The target is a cupin type-2 domain-containing protein from Actinomycetes.

Target sequence: MQIIAKSSLPTIQINGEVAAHILDASKHEGLSVSAFVVDVAADAGPPRHSHPYEEIFIVVDGTVRLEAGGEKIDATPEDIVVVPADVPHKFTALGPGRARMVNIHAAVEVVTEFVPDDDDHNESYAYNRPGN

Starting minibinder sequence: ELEIKAEIDSKDEISDNLIRQGAAMAAQAIVARLNADESLTEEEVPFRIRLRVRNRSTGVITIIRLRGRAYRNADGELVPGRNPEDYEREEVR

Co-folded model of the target and the binder:
Amino acid sequence: MQIIAKSSLPTIQINGEVAAHILDASKHEGLSVSAFVVDVAADAGPPRHSHPYEEIFIVVDGTVRLEAGGEKIDATPEDIVVVPADVPHKFTALGPGRARMVNIHAAVEVVTEFVPDDDDHNESYAYNRPGN
Amino acid sequence: ELEIKAEIDSKDEISDNLIRQGAAMAAQAIVARLNADESLTEEEVPFRIRLRVRNRSTGVITIIRLRGRAYRNADGELVPGRNPEDYEREEVR
């Protein structure tokens, strides 16, 4: 049995609050899938991005608007959403409370490709987009 | 000019992909705050991100200052814009 403390994982924090703990299976022996343990404030969420593998969204608490491949769903704890490989997606917590999810990445190594919104004025980050 | 603070904290080497993810989440968070302000009518709103990248194993802290602008889309909502930006990293032990 392997026990991984959440406090030992990489985190992303926004305005002093932890938004995600990242379980990257490539950093741990015996793991074959990765996960993000997500806890985001209302109106928060990642921008549009894709992975070279499927991602499974399991809502634990709250509601998230998930947009993928031109489709939208307001996902609740009654829903499990699967986004196929290479499909751009984003989610936003709908509030008024926080949204909590466990997002399973079907790979040993976490790989994220950010896709900017389709707007000629939309560039606020220093990043590279493969295939551009 | 509104600024948001973000932090990436890891005991392992921190990849550029993770840095970009943290910066992207910070930009979306700040724009959400701008959209909640109904008194803002400007078509273009500047913002800043202070990204603190901490490697717990080495104790190295890198400060990345990011600049951006938010622009209104066709629905009148502010979204993070694409602008040429100078990025400055400051390494702190």
């Amino acid at each position: 049995m392997q026990i991984i403390a959440k406090s030992s994982l990489p985190t992303i924090q926004i305005n002093g609050e932890v938004a995600a703990h990242i379980l990257d299976a490539s950093k741990h022996e015996g793991l074959s899938v990765s996960a993000f343990v997500v806890d985001v404030a209302a109106d928060a969420g990642p921008p549009r991005h894709s992975h070279p593998y499927e991602e499974i969204f399991i809502v634990v608490d709250g509601t998230v608007r998930l947009e993928a491949g031109g489709e939208k769903i307001d996902a609740t704890p009654e829903d499990i959403v699967v986004v196929p490989a290479d499909v751009p997606h984003k989610f936003t917590a709908l509030g008024p409370g926080r949204a909590r999810m466990v997002n399973i990445h079907a790979a040993v190594e976490v790989v994220t490709e950010f896709v900017p919104d389709d707007d000629d004025h939309n560039e606020s980050y220093a990043y590279n987009r493969p295939g551009n | 000019e509104l600024e948001i603070k973000a932090e990436i904290d890891s005991k392992d080497e921190i990849s550029d992909n993770l840095i970009r993810q943290g910066a992207a989440m910070a930009a979306q968070a700040i724009v959400a705050r701008l959209n909640a302000d109904e008194s803002l009518t400007e078509e273009e709103v500047p913002f800043r991100i202070r990204l603190r990248v901490r490697n717990r194993s080495t104790g190295v802290i890198t400060i990345i200052r990011l600049r951006g602008r938010a622009y209104r889309n066709a629905d009148g909502e502010l979204v993070p814009g694409r602008n040429p930006e100078d990025y400055e990293r400051e390494e702190v032990r």

All structures and outcomes here reflect a computer model's view of the interface, not laboratory measurements.

The binder bearing Q21→M is predicted to hold the target far better than the starting sequence. With glutamine at this position in its first helix, the binder cannot be placed reliably on the target. With methionine it settles, the new side chain lying against target I12 and F114. A flexible, nonpolar residue probably suits these hydrophobic partners better than an amide, which is costly to bury. This mutant becomes the parent sequence, on which further mutations are made.

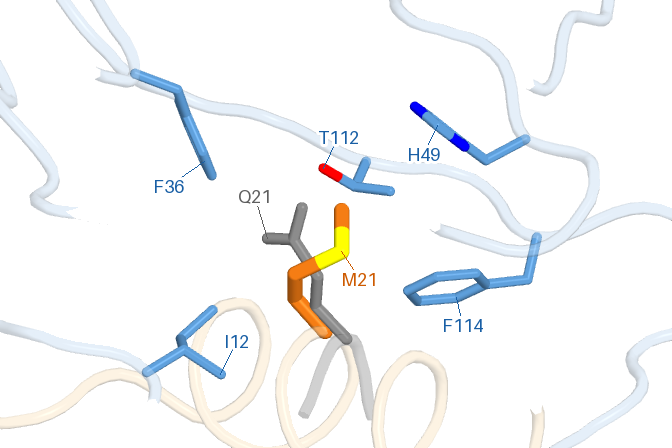
Q21→M near target I12, T112 and F114, with the old side chain in gray, the new one in orange and target residues in blue. Only one of the repeated predictions is pictured each time, with dashes for its possible hydrogen bonds; a bond that most other predictions lack is treated as absent in the text.

Predicted binding under D9→S is improved. Aspartate and serine make the same backbone hydrogen bond from the binder's first strand to target T11. The difference appears elsewhere, as binder R56 gains a hydrogen bond to the backbone of target L9. Removing a negative charge may free the arginine to reach the target, although that link is an inference. The mutation is carried forward.

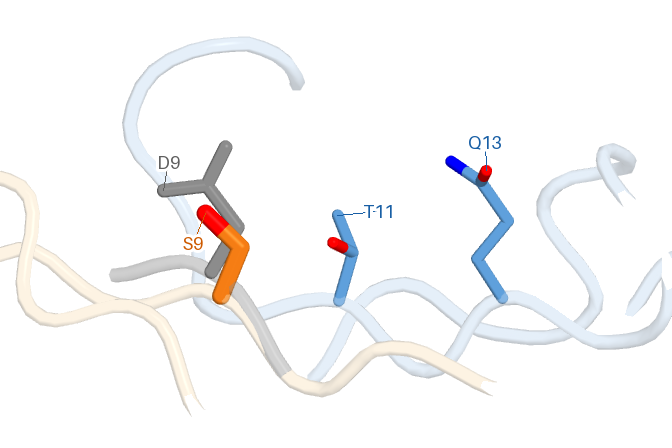
D9→S with target T11 and Q13.

By the model's account, N17→E makes little difference to binding. In the first helix, asparagine only grazes target T112 and F114, whereas the longer glutamate rests against V111 and T112 and hydrogen bonds to T112, including its backbone. The binder also shifts position, so these contacts belong to a different arrangement and need not be a net gain. N17 is retained.

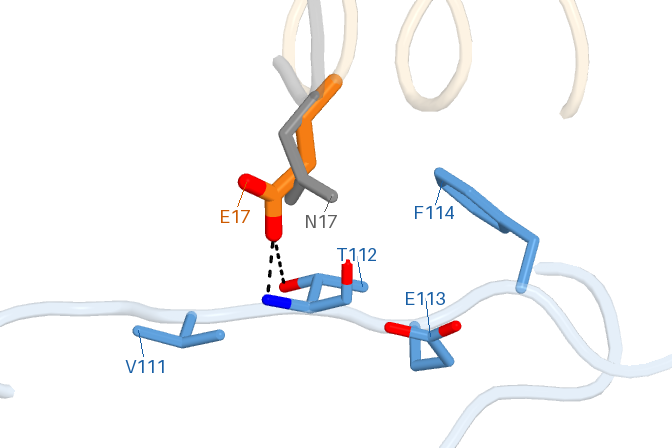
N17→E with target V111, T112, E113 and F114.

Taken as a pair, A24→R and L51→V are predicted to disfavor binding. Arginine meets the same target residues as the helical alanine, P47 and F114, while position 51, in the second strand, stays off the interface. Binder I8 gains contact with target I12, but binder I4 and A32 lose target N15 and D43, respectively. A charge on a nonpolar surface could be responsible, as could altered packing within the binder. Neither mutation is kept.

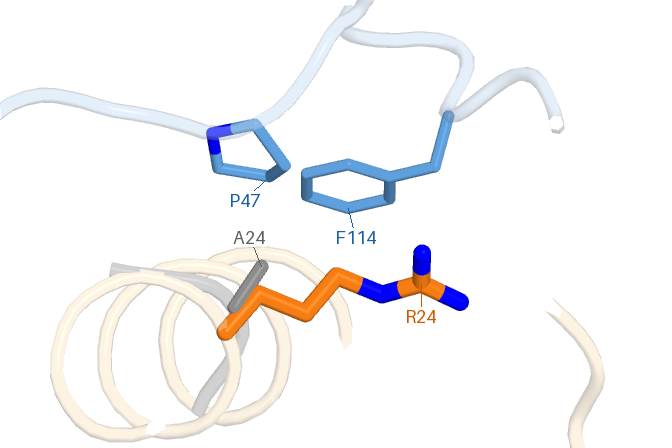
A24→R with target P47 and F114.

Against the target, the mutant combining K11→D and R20→Q performs better in the prediction than the parent sequence. The loop lysine lies against target S8, which aspartate scarcely reaches. In the helix, glutamine keeps the arginine's contact with target F114 but gives up Y127. These reduced contacts do not explain the gain. The lower positive charge may help, but neither mutation can be credited separately. Both enter the parent sequence.

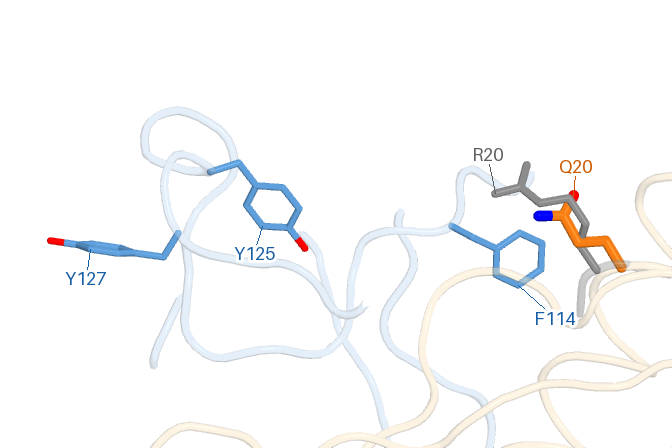
R20→Q with target F114, Y125 and Y127.

With E7→T, computed binding comes out about equal to that of the parent sequence. Either residue joins the first strand to target Q13 through backbone hydrogen bonding, which presumably explains the tolerance for a different side chain. A new contact between binder Y71 and target H121 brings no evident benefit, and E7 stays.

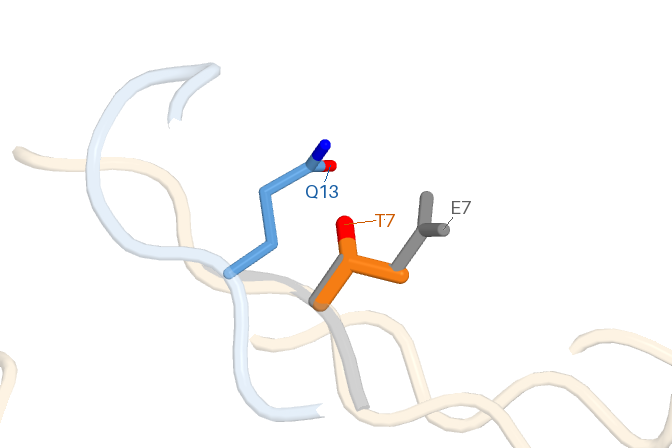
E7→T with target Q13.

The binder bearing M21→I and R82→Q is expected to hold the target about as well as the parent sequence. Isoleucine preserves the methionine's contacts with target I12 and F114 and adds F36 and T112, consistent with a site that favors hydrophobic residues. The loop arginine has no stable partner at this stage, whereas glutamine meets target P116 and hydrogen bonds to the backbone of D117. However, the binder moves, and its M25 loses target I14. Gains and losses may cancel, and the mutant is set aside.

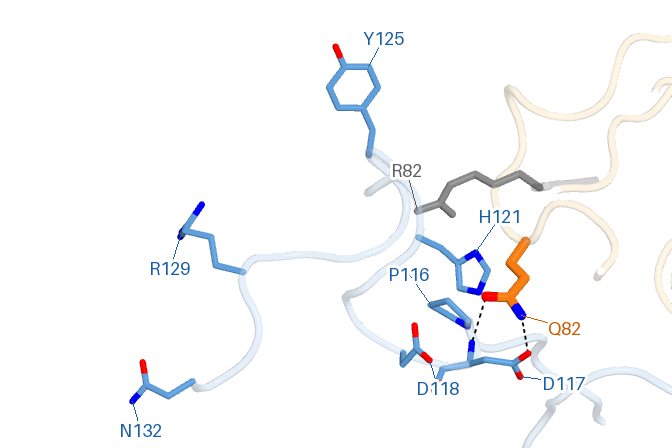
R82→Q with target residues including P116, D117 and H121.

Modelled binding under R33→N is preserved. The arginine, in the first helix, only brushes target N15, and asparagine makes no persistent contact. This peripheral position seems to contribute little, and the parent sequence is unchanged.

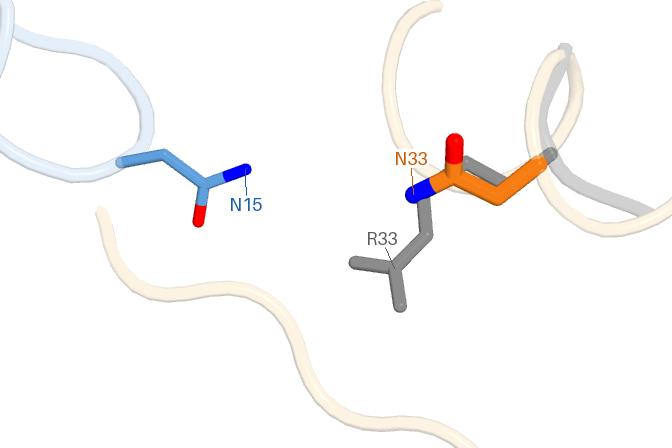
R33→N with target N15.

In the model, I8→V together with D86→V is a gain for binding. In the first strand, isoleucine sits loosely beside target T11 and I12, while the smaller valine fits against I12. Position 86, in the fifth strand, goes from no lasting contact to a glancing one with target N128, and binder L18 loses target I22. A closer fit between strands is a plausible cause, but removal of the aspartate's charge could also matter. Both mutations are carried forward.

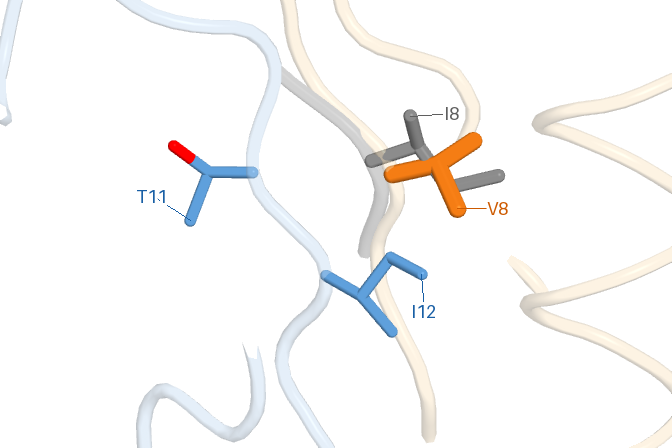
I8→V with target T11 and I12.

Taken together, S10→V and R82→Y are predicted to disfavor binding strongly. Valine loses the contact that serine makes from the first strand to target P10. In the current parent sequence, R82 lies against target H121 and E123, hydrogen bonds to the backbone of N122, and bonds through its own backbone to E123. Tyrosine keeps the packing but not these bonds. Binder L18 also loses target I12, and binder R56 its bond to target S7. New contacts from binder E7 to target Q13 and from binder S9 to target T11 do not compensate. Either mutation could be responsible, and both are dropped.

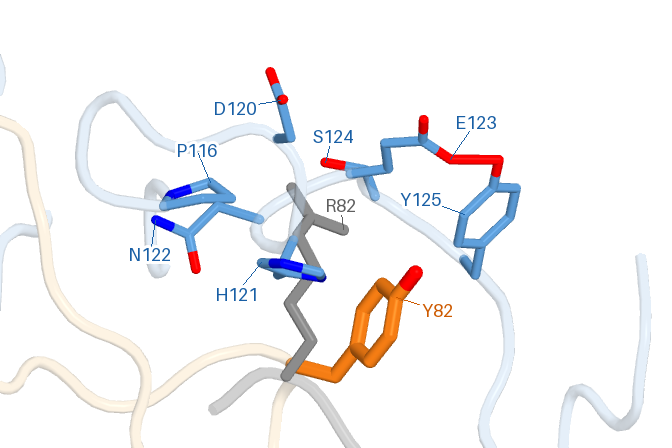
R82→Y with target residues including H121, N122 and E123.

Against the target, the A24→I mutant is computed to perform worse than the parent sequence. Alanine contacts target P47 and Y125, and isoleucine extends this to F114 and Y127. Yet although binder I4 gains target I14, binder M25 loses it, and binder N17 loses its hydrogen bond to the backbone of target T112. The rigid, branched side chain may dislodge the helix, enlarging its own contact at its neighbors' expense. Alanine is retained.

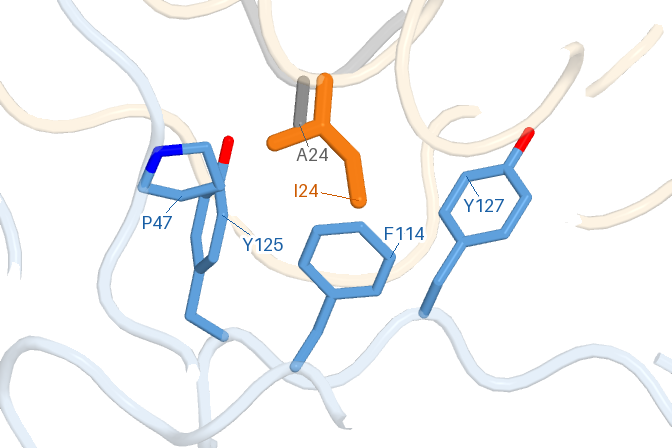
A24→I with target P47, F114, Y125 and Y127.

With A26→M and G81→A, predicted binding comes out far weaker than for the parent sequence. Position 26, in the helix, remains marginal to target I14, and loop position 81 trades a faint contact with target E123 for one with P116. The larger changes lie elsewhere. Binder I4, M25 and A32 lose target N15, I14 and D43, respectively, while binder A6, S9 and Q28 gain contacts with target I14, T11 and G45. Added bulk may disturb the seating of the helix or the shape of the loop, but the effects cannot be separated. The mutant is discarded.

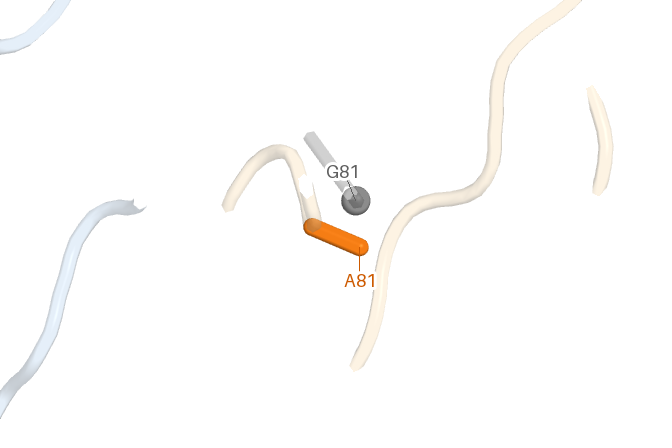
G81→A, with the old binder laid onto the new pose and no target residue close enough to be drawn.

The binder bearing Q28→E and G81→L is predicted to hold the target about as well as the parent sequence. Glutamate keeps the helix's contact with target P47 and adds a salt bridge to K90. Leucine lightly meets target A126 and Y127 in place of E123, and the binder shifts. Position 81 can therefore accept a side chain, at least in this combination, which cautions against blaming the previous loss on removing glycine alone. Neither mutation is adopted.

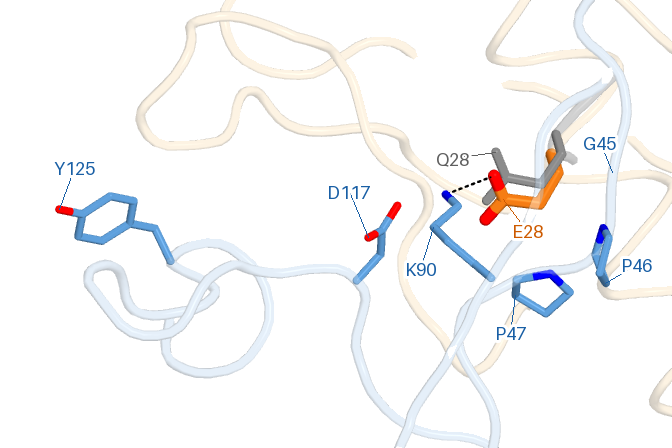
Q28→E with target residues including P47 and K90.

Computed binding under A24→Q is essentially unchanged. Glutamine maintains the contact with target P47 but loses Y125. Since it is larger than alanine, size alone cannot explain the earlier results here. An uncharged side chain that is flexible near the backbone may adapt where isoleucine, and perhaps arginine, cannot. A24 remains.

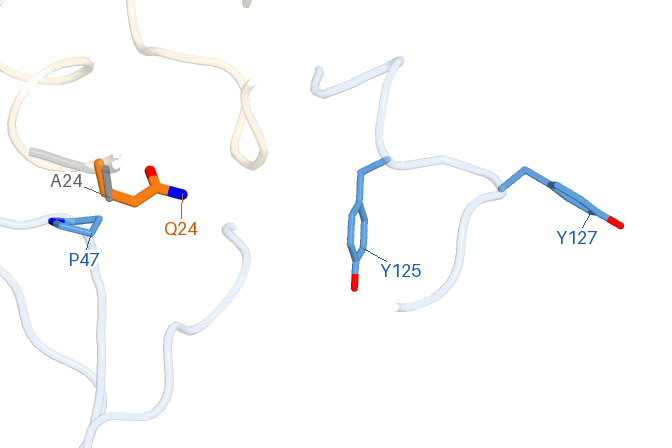
A24→Q with target P47, Y125 and Y127.

As modelled, P80→D is neutral for binding. Both residues rest against target Y125 from the binder's fourth strand, suggesting that this contact does not depend on the proline ring. The parent sequence keeps P80.

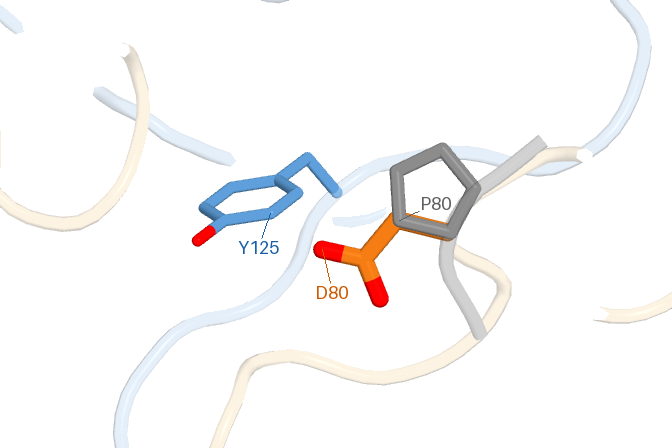
P80→D with target Y125.

Taken on its own, G22→E is predicted to disfavor binding severely. Glycine sits in the first helix, just within reach of target I12 and I14, and with glutamate the model no longer finds a reliable placement for the binder. The slight contact probably conceals a tight space, where a larger, charged residue would crowd hydrophobic neighbors. Glycine is retained.

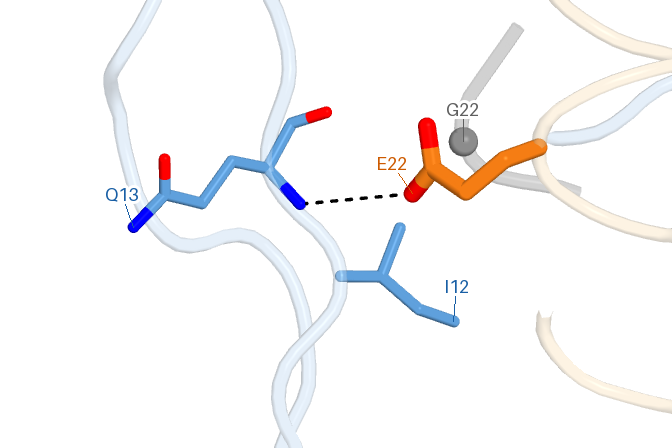
G22→E with target I12 and Q13.

The best design overall carries I8→V, D9→S, K11→D, R20→Q, Q21→M and D86→V. It is predicted to bind far better than the starting sequence, and its interface is modelled with confidence.

Final sequence: ELEIKAEVSSDDEISDNLIQMGAAMAAQAIVARLNADESLTEEEVPFRIRLRVRNRSTGVITIIRLRGRAYRNADGELVPGRNPEVYEREEVR

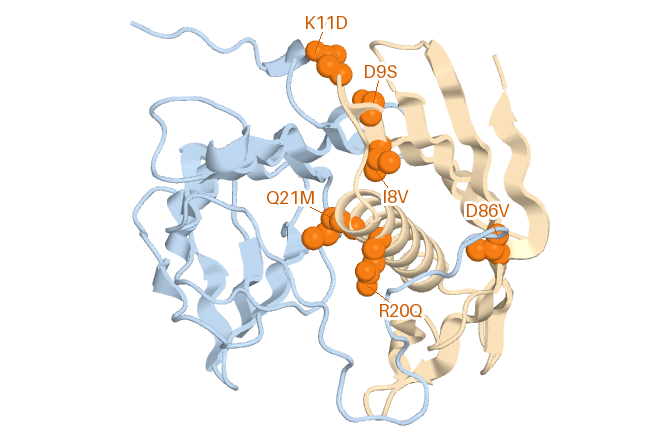
The whole final complex, with the target in pale blue, the binder in pale orange and the side chains that differ from the start as orange spheres.

The predictions favor a binder that pairs with the target's strand and covers the hydrophobic surface beside it. Binder K5, E7 and S9 make backbone hydrogen bonds to target N15, Q13 and T11. The side chain at position 7 can vary, while serine is preferred to aspartate at 9. Nonpolar residues at binder positions 8, 18, 21 and 25 surround target I12, with M21 also reaching F114 and M25 reaching I14. Hydrophobic character at 21 has the clearest support. Small residues suit the adjacent helix positions, with glycine at 22 and alanine at 24 against target P47 and Y125, although glutamine is tolerated at 24.

Around this center, binder R56 bonds to the backbone of target S7 to L9, binder R82 engages target H121 to E123, and binder D16 forms a salt bridge with target R129. Binder A23, L66 and P84 supply nonpolar contacts to target Y127. These contacts appear worth preserving, though none is tested alone. The predictions argue against glutamine at 21, glutamate at 22 and isoleucine at 24, and against the pairs A24→R with L51→V, S10→V with R82→Y, and A26→M with G81→A. They also give no reward for extra hydrogen bonds or salt bridges that come with a shift of the binder, favoring instead side chains that fit while the strand and helix stay seated.